# Mutating a minibinder against a rhodanese domain-containing protein

The target was a rhodanese domain-containing protein from Pleosporomycetidae.

Target sequence: MPQEPPPPTRTAPLFSPSHLLRMYAGIGDVLEAGMLLVDVRRNDYEGGTLRGSLNLPAQSFYMNRKTLYRLCKGDGVNVITRVIFYCGSSTGRGPRCAGWFADYVAEVGSSEDIPENMLEPQVFTLEDGIKGWVKGGKDYQYFMDGFDSEYWTKLFSEQEPKTGEKREAGDHGPAEAAQAESPTKRRREGGGI

Starting binder: MFREQLEEARRAVEEGRGSFTLNLRETSDGKPIDITFPRKTSDKRSARKLLRRLANLVPYFEE

Modelled complex:
């Protein structure tokens, strides 16, 4: 009978969107640098995904940790050494899957007497998820596959109206204010009109 | 079959066609994993490498 998996014991560190952007810009496809992105969305797997991502839905990920590990090791050539998980906002599903995978990697490493600082793959969660990536503007969106601007525009408009209250100022939260562009604008925080 | 899906995926990559889903049959609860490749990727080398890695899983799914 299926059981709810135990919570992860590890927390994967965050991988910043700007760092990932610089890697895409320098290399073109981060998989060639041994980095694999894992998109864990299921019902919300729409609007495109980051270039080179695999989609492994979070609801079944725990039982498939070994499969992902085997995929990372492959046949020993061009081994995947870094895995970055993400979901919509990287506040629930993404961190949970990353923690589960990090736990698994450590379990295998312990059984093989591999020191903690030599464990591979290293496991991360993409800060702010794919929503944060899209809100970064055209420079970030350029490195997405299947990008659908209409989907994101509709999604963000549906998530913004709450009380009907109008906010006059650009009252953004304390989240990192990335220099982001929608098609012709250069400032994401300035778009809060 | 996973092998047949993998061959179709390989062909789609070489022809530059859109995304497709590979279903992996692995877990104690029997649920497949959906793997989706990017639509119209310009980096066929990375796509080929990933497909080759997925092909290494065939013996584990067809035992």
């Amino acid at each position: 009978m299926p059981q709810e998996p135990p919570p992860p014991t590890r927390t994967a560190p965050l991988f910043s969107p700007s760092h990932l952007l610089r890697m895409y810009a320098g290399i073109g496809d981060v998989l060639e640098a041994g980095m694999l992105l894992v998109d864990v969305r299921r019902n919300d797997y729409e609007g495109g995904t980051l270039r080179g991502s695999l989609n492994l839905p979070a609801q079944s990920f725990y039982m498939n940790r070994k499969t992902l590990y085997r995929l990372c090791k492959g046949d020993g050539v061009n081994v995947i050494t870094r895995v970055i998980f993400y979901c919509g906002s990287s506040t629930g599903r993404g961190p949970r899957c990353a923690g589960w995978f990090a736990d698994y990697v450590a379990e295998v490493g312990s059984s093989e007497d591999i020191p903690e600082n030599m464990l591979e793959p290293q496991v991360f969660t993409l800060e702010d998820g794919i929503k944060g990536w899209v809100k970064g503007g055209k420079d970030y969106q350029y490195f997405m596959d299947g990008f659908d601007s209409e989907y994101w525009t509709k999604l963000f408009s549906e998530q913004e109206p709450k009380t009907g209250e109008k906010r006059e100022a650009g009252d953004h939260g304390p989240a990192e204010a990335a220099q982001a562009e929608s098609p012709t604008k250069r400032r994401r925080e300035g778009g809060g009109i | 079959m996973f092998r047949e899906q993998l061959e179709e995926a390989r062909r789609a990559v070489e022809e530059g066609r859109g995304s497709f889903t590979l279903n992996l049959r692995e877990t104690s609860d029997g649920k497949p994993i959906d793997i989706t490749f990017p639509r119209k990727t310009s980096d066929k080398r990375s796509a080929r490498k990933l497909l080759r890695r997925l092909a290494n899983l065939v013996p584990y799914f067809e035992e």

Every structure and binding effect described here was predicted by computation, not measured.

## Asn31

We began with asparagine in place of the binder's Lys31, a strand residue with no steady target contact.

Predicted affinity hardly moved, so the parent sequence, our best design so far, stayed. Asn31 made no steady contact either, although the binder shifted and its Phe61 settled against target Thr67.

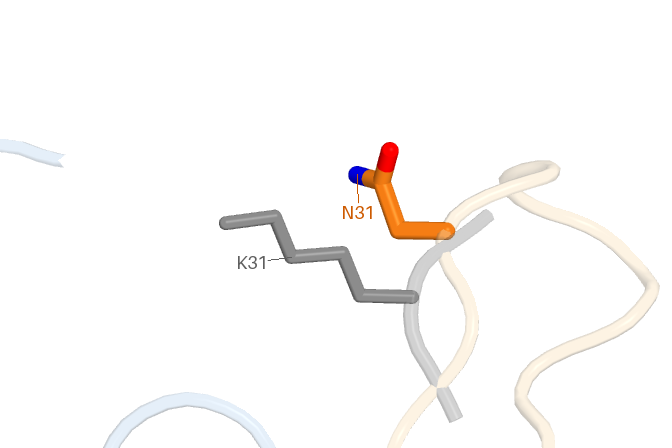
Asparagine (orange) in place of Lys31 (gray), with the old binder laid onto the new pose and no target residue (blue in these close-ups) near enough to draw. These views use one predicted model apiece and draw its polar contacts as dashes; some don't hold up in repeat predictions, and the text doesn't count them.

## Asp26, Val35 and Met61

This mutant had aspartate in place of Glu26, valine in place of Ile35 and methionine in place of Phe61. Glu26 had grazed target Met63 and Asn64, Ile35 had packed against target Leu54 and Leu56, and Phe61 had brushed target Thr67.

Predicted affinity was about the same, and the parent stood. The shorter Val35 kept only target Leu54, Asp26 made glancing contacts and Met61 no steady ones. A new contact from binder Pro38 to target Thr49 may have compensated.

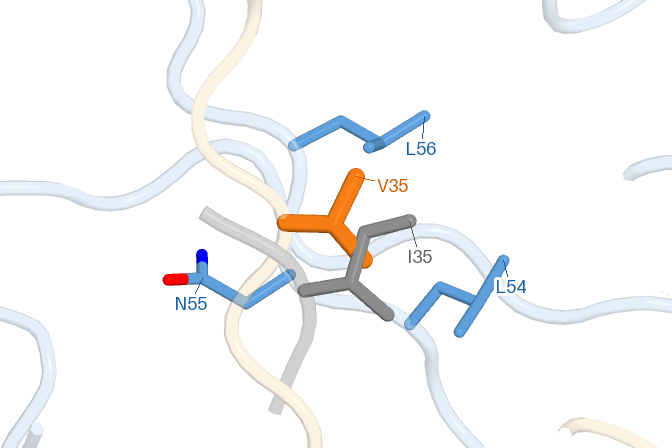
Valine in place of Ile35, with target Leu54, Asn55 and Leu56.

## Ala28, Glu34, Ser39 and Ile50

Next came alanine in place of Ser28, glutamate in place of Asp34, serine in place of Arg39 and isoleucine in place of Leu50. Loop residues Ser28 and Arg39 had lacked steady contacts, Asp34 had skimmed target residues 55 to 57, and helical Leu50 had rested on target Leu31 and Leu54.

The set was expected to leave affinity much as it was, and we dropped it. Glu34 formed a salt bridge with target Arg42, but Ile50 lost target Leu31, so gains and losses perhaps cancelled.

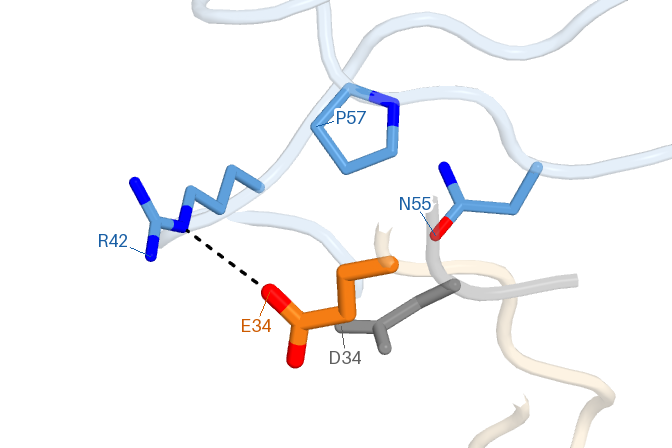
Glutamate in place of Asp34, with target Arg42, Asn55 and Pro57.

## Val26, Gln33 and Glu53

Here we had valine in place of Glu26, glutamine in place of Ile33 and glutamate in place of Arg53. Glu26 had been marginal, but Ile33 had lain against target Leu56 and Asn64. Arg53, on the second helix, had packed on target Leu71 and Ile80 and hydrogen-bonded to the backbone of target Cys72 and Asn78.

Predicted affinity fell, and the mutant was discarded. It had no reliable pose from which to read contacts. Polar groups facing hydrophobic patches were a plausible cause, though no single mutation could be blamed.

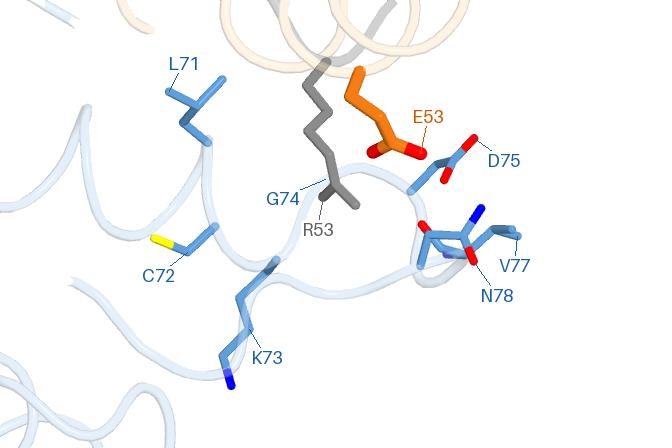
Glutamate in place of Arg53, laid onto the earlier pose, with target Leu71, Cys72 and Asn78.

## Leu38

We then tried leucine in place of Pro38, a strand residue that leaned on target Asp145.

Predicted affinity held level, leaving the parent in place. Leu38 only brushed target Tyr45 and Asn55. As the binder shifted, its Glu26 paired with target Arg70 and its Arg39 with target Asp145, possibly offsetting the lost packing.

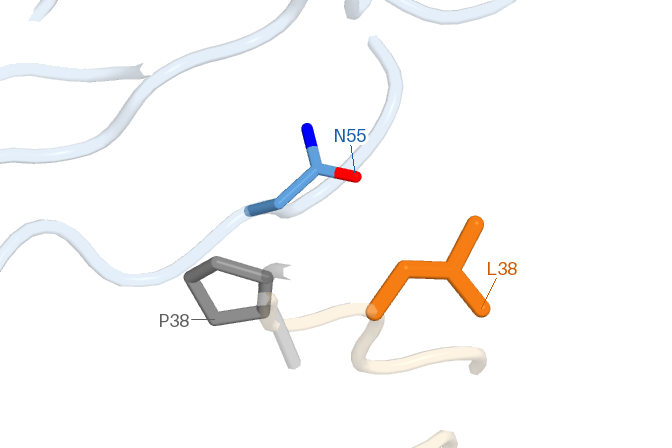
Leucine in place of Pro38 beside target Asn55, with the old binder laid onto the new pose.

## Asp17, Arg26, Phe50 and Leu53

This mutant combined aspartate in place of Arg17, arginine in place of Glu26, phenylalanine in place of Leu50 and leucine in place of Arg53. Arg17 had no steady contact and Glu26 only faint ones. Leu50 had touched target Leu31 and Leu54, and Arg53 target Leu71, Ile80 and nearby backbone.

No clear change in predicted affinity emerged, and we kept the parent. The pose was too uncertain to trust, leaving the result doubtful and unexplained.

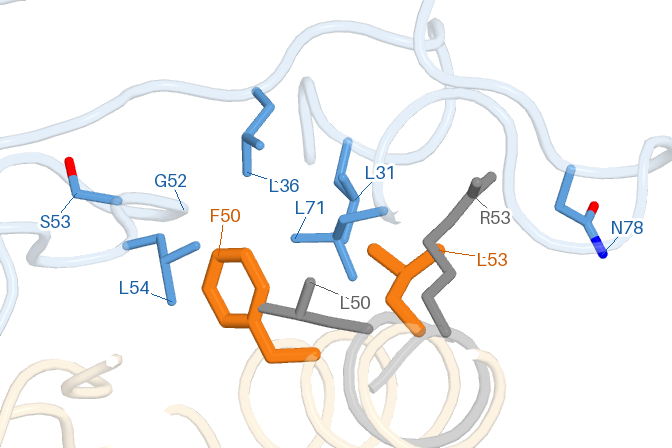
Leucine in place of Arg53 and phenylalanine in place of Leu50, with target Leu31, Leu54 and Leu71.

## Glu34

Glutamate in place of Asp34 now came alone, at a strand position that skimmed target Asn55, Leu56 and Pro57.

It made no real difference to predicted affinity and was not retained. Glu34 skimmed the same residues, so the extra length apparently offered nothing.

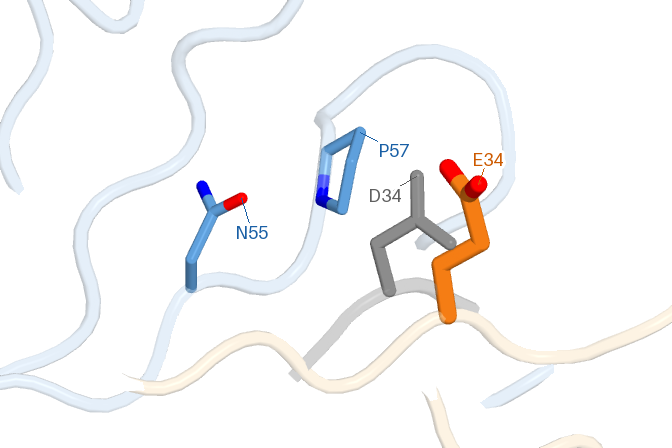
Glutamate in place of Asp34, with target Asn55 and Pro57.

## Leu53

Leucine in place of Arg53 also came alone. The arginine had both packed on target Leu71 and Ile80 and hydrogen-bonded to the target backbone.

Predicted affinity rose, and this became the parent sequence. Leu53 kept the packing without the hydrogen bonds, while binder Glu26 gained a salt bridge to target Arg70 in a shifted pose. This greasy patch probably suited a hydrocarbon side chain better than a charged one.

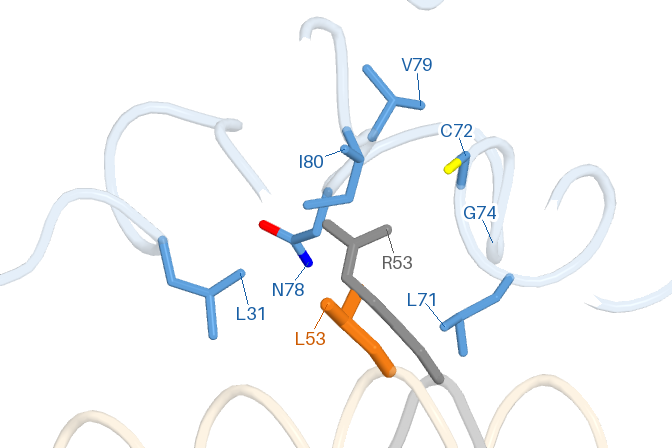
Leucine in place of Arg53, with target Leu31, Leu71 and Ile80.

## Asn31 with Leu53 present

We revisited asparagine in place of Lys31, which now grazed target Met63.

Predicted affinity was essentially unchanged, and lysine stayed. Asn31 packed on target Ser60, but binder Phe37 lost target Leu54, seemingly an even trade.

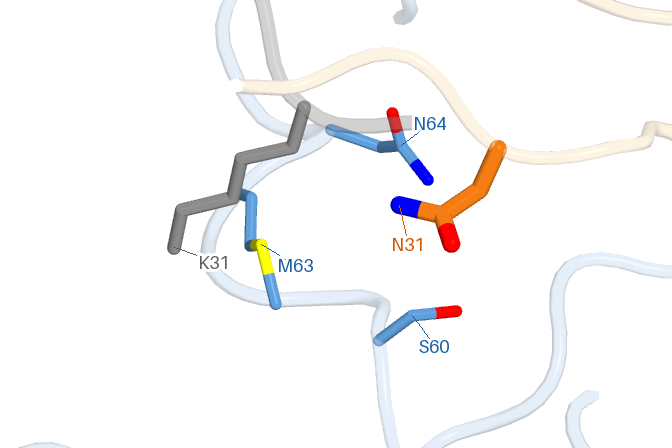
Asparagine in place of Lys31, with target Ser60, Met63 and Asn64 and the old binder laid onto the new pose.

## Ser36, Leu38, Tyr39 and Arg46

Now we had serine in place of Thr36, leucine in place of Pro38, tyrosine in place of Arg39 and arginine in place of Ser46. Thr36 had shared a backbone hydrogen bond with target Asn55, Pro38 had packed on target Tyr45, and Arg39 had paired with target Asp145. Ser46 had made only light contacts, including target Asp29 and Arg51.

Together these were expected to enhance affinity, and all were carried forward. Leu38 kept target Tyr45 and took over the bond to Asn55, using a backbone NH that proline lacks. Tyr39 covered target residues 52 to 54, and Arg46 packed on target Asp29 and Arg51 despite the latter's like charge. Broader packing may have helped, but the credit belonged to the group.

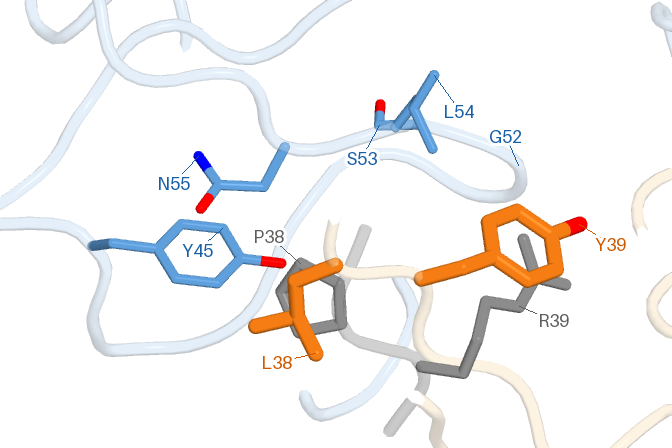
Leucine in place of Pro38 and tyrosine in place of Arg39, with target Tyr45, Leu54 and Asn55 and the old binder laid onto the new pose.

## Ala24, Tyr37 and Pro40

Then came alanine in place of Leu24, tyrosine in place of Phe37 and proline in place of Lys40. Leu24 had brushed target Thr67, Phe37 had packed on target Leu54, Leu56 and Thr67, and Lys40 had rested on target Tyr45.

Predicted affinity was higher, giving us a new parent sequence. Tyr37 lay on target Gly52 and Ser53, Pro40 grazed target Asp145, and Ala24 had no steady contact. Binder Ile35 moved onto target Leu54, and binder Lys31 onto target Met63. The strand may have found a better seat, though no mutation was isolated.

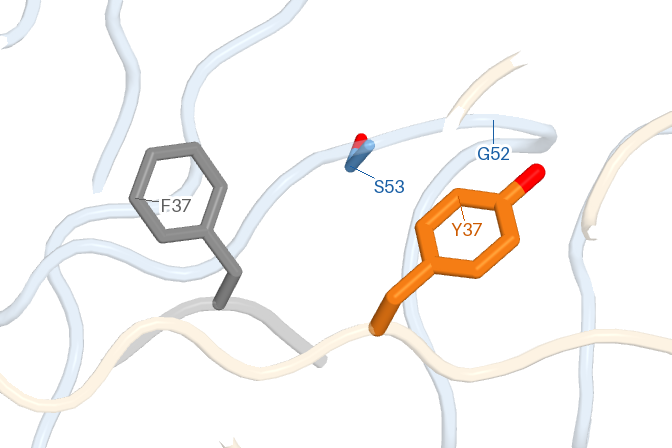
Tyrosine in place of Phe37, with target Gly52 and Ser53 and the old binder laid onto the new pose.

## Tyr38, Met45 and Val56

This mutant carried tyrosine in place of Leu38, methionine in place of Arg45 and valine in place of Asn56. Leu38 had packed on target Thr49 and Asp145, Asn56 had touched target Gly74, and Arg45 had no steady partner.

Predicted affinity fell sharply, so the parent remained. Tyr38 lay on target Tyr45 instead, Val56 added target Leu71, and Met45 stayed unengaged. The ring may have fitted poorly, or the branched valine may have strained the helix; the contacts could not decide.

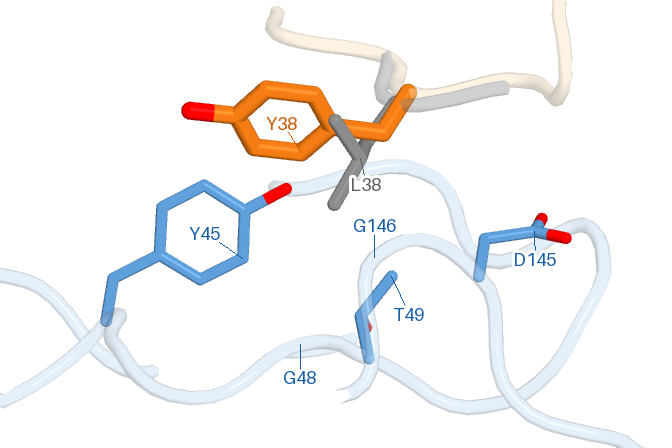
Tyrosine in place of Leu38, with target Tyr45, Thr49 and Asp145.

## Glu57

We tested glutamate in place of Leu57, a helix residue nestled against target Thr67, Arg70 and Leu71.

This was expected to reduce affinity greatly, and leucine stayed. Glu57 held only target Thr67, forming no salt bridge with Arg70. The binder shifted, losing contacts from its Glu26, Lys31 and Ile33 while gaining some at positions 37 to 39. Leucine had probably served as a hydrophobic anchor.

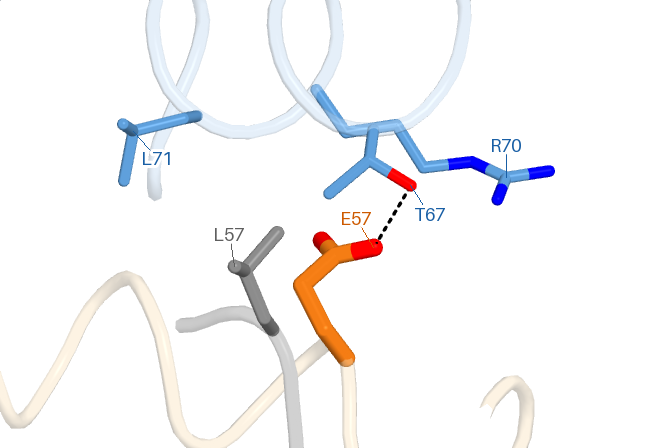
Glutamate in place of Leu57, with target Thr67, Arg70 and Leu71.

## Asp23, Asn30, Ala57 and Phe60

Here we had aspartate in place of Asn23, asparagine in place of Gly30, alanine in place of Leu57 and phenylalanine in place of Tyr60. Asn23 and Gly30 had lacked steady contacts. Leu57 had packed on target Thr67, Arg70 and Leu71, and Tyr60 on target Arg70.

Predicted affinity was far lower, and we set the mutant aside. Ala57 still touched target Arg70 and Leu71, with a backbone hydrogen bond to the arginine, but lost Thr67. Phe60 disengaged, and binder Glu26 lost its polar bonds. This was consistent with position 57 needing hydrophobic bulk, although the other mutations could have contributed.

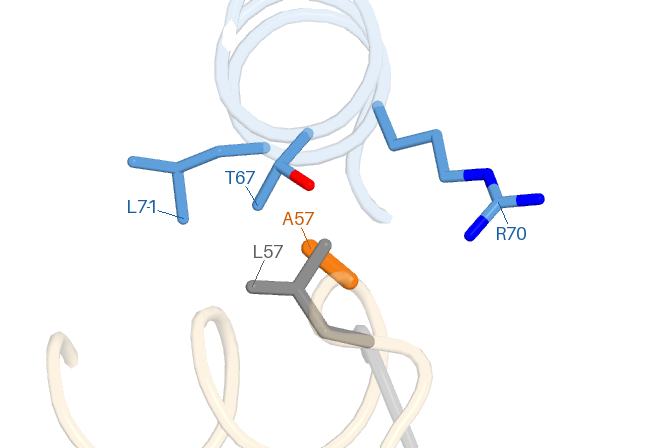
Alanine in place of Leu57, with target Thr67, Arg70 and Leu71.

## Asp26

Aspartate in place of Glu26 returned on its own. On the binder's first strand, the glutamate had been hydrogen-bonded to target Thr67 and paired with target Arg70.

Up went predicted affinity, and the mutant became the parent sequence. Asp26 formed salt bridges with both target Lys66 and Arg70. Binder Ser28 also bonded to target Lys66, and binder Pro32 engaged target Met63 and Asn64. The shorter acid probably drew this region closer. Its earlier, neutral showing had involved another pose and two other mutations.

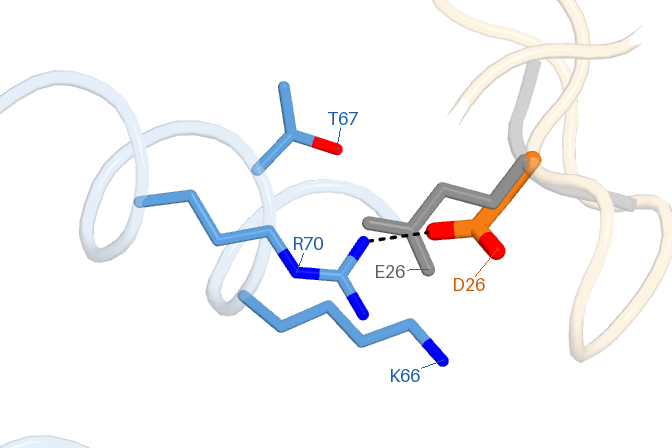
Aspartate in place of Glu26, with target Lys66, Thr67 and Arg70.

## Val5, Asn31 and Glu34

We next combined valine in place of Gln5, asparagine in place of Lys31 and glutamate in place of Asp34. Gln5, on the first helix, had no steady contact, Lys31 had packed on target Met63, and Asp34 had skimmed target residues 55 to 57.

A steep fall in predicted affinity left the parent standing. The contacts were essentially unchanged and did not explain it. Asn31 and Glu34 had each been neutral earlier, so either Val5 or the new context may have mattered.

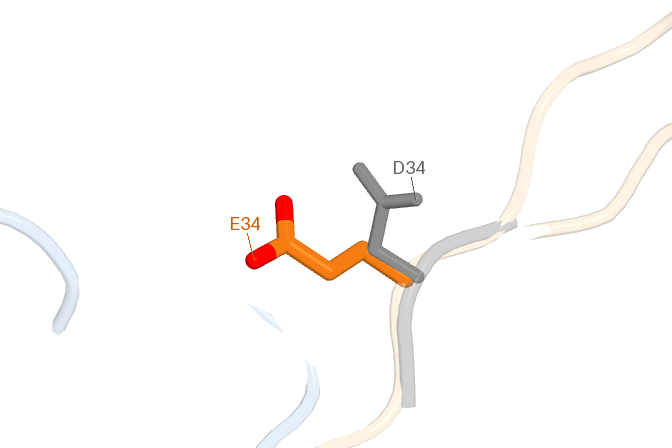
Glutamate in place of Asp34, with no target residue near enough to draw.

## Leu35

We tried leucine in place of Ile35, the strand residue lying across target Leu54 and Leu56.

Predicted affinity was much lower, and isoleucine stayed. Leu35 touched both target leucines, but binder Leu50 lost target Leu54. Branching near the backbone, shared by isoleucine and the valine tolerated earlier, may have suited the strand and its neighbours better.

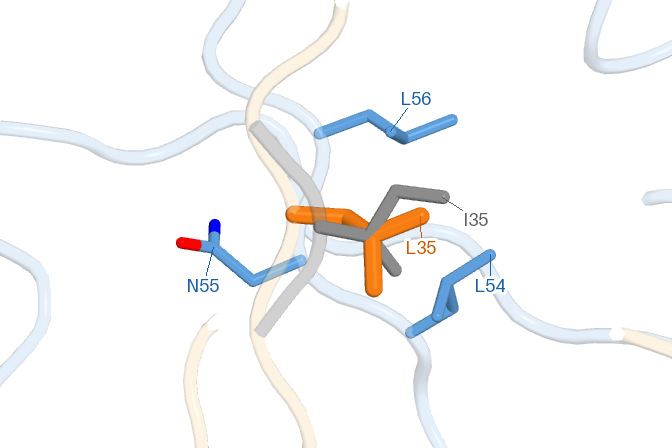
Leucine in place of Ile35, with target Leu54, Asn55 and Leu56.

## What the target wanted

The best design carried Ala24, Asp26, Ser36, Tyr37, Leu38, Tyr39, Pro40, Arg46 and Leu53. Its predicted affinity was far higher than at the start, and its modelled interface was confident.

Final binder: MFREQLEEARRAVEEGRGSFTLNARDTSDGKPIDISYLYPTSDKRRARKLLRLLANLVPYFEE

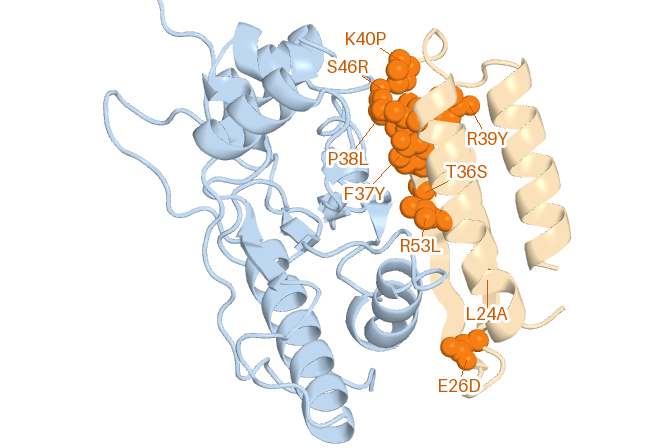
The final complex, with the target pale blue, the binder pale orange and side chains that differ from the start as orange spheres.

The predictions favored a hydrophobic core built from one strand and one helix. On the binder's strand, Ile33 and Ile35 covered target Leu56 and Leu54, Ser36 bonded backbone to backbone with target Asn55, and Tyr37 and Leu38 extended the packing. On its helix, leucines 50, 53, 54 and 57 met target Leu54, Leu31, Leu71 and the surface around Thr67 and Arg70, with Tyr60 alongside.

At the rim, they favored a short acid at binder position 26, facing target Lys66 and Arg70. Binder Asp29 also paired with target Lys66, binder Arg46 with target Asp145, and binder Lys49 with target Glu32, though these pairs were not tested separately.

The clearest things to avoid were glutamate at binder position 57 and leucine at 35. Alanine at 57, tyrosine at 38, glutamine at 33 and glutamate at 53 were suspect only as members of groups. Overall, the predictions favored well-shaped hydrophobic side chains at the centre, with complementary charges around the edge.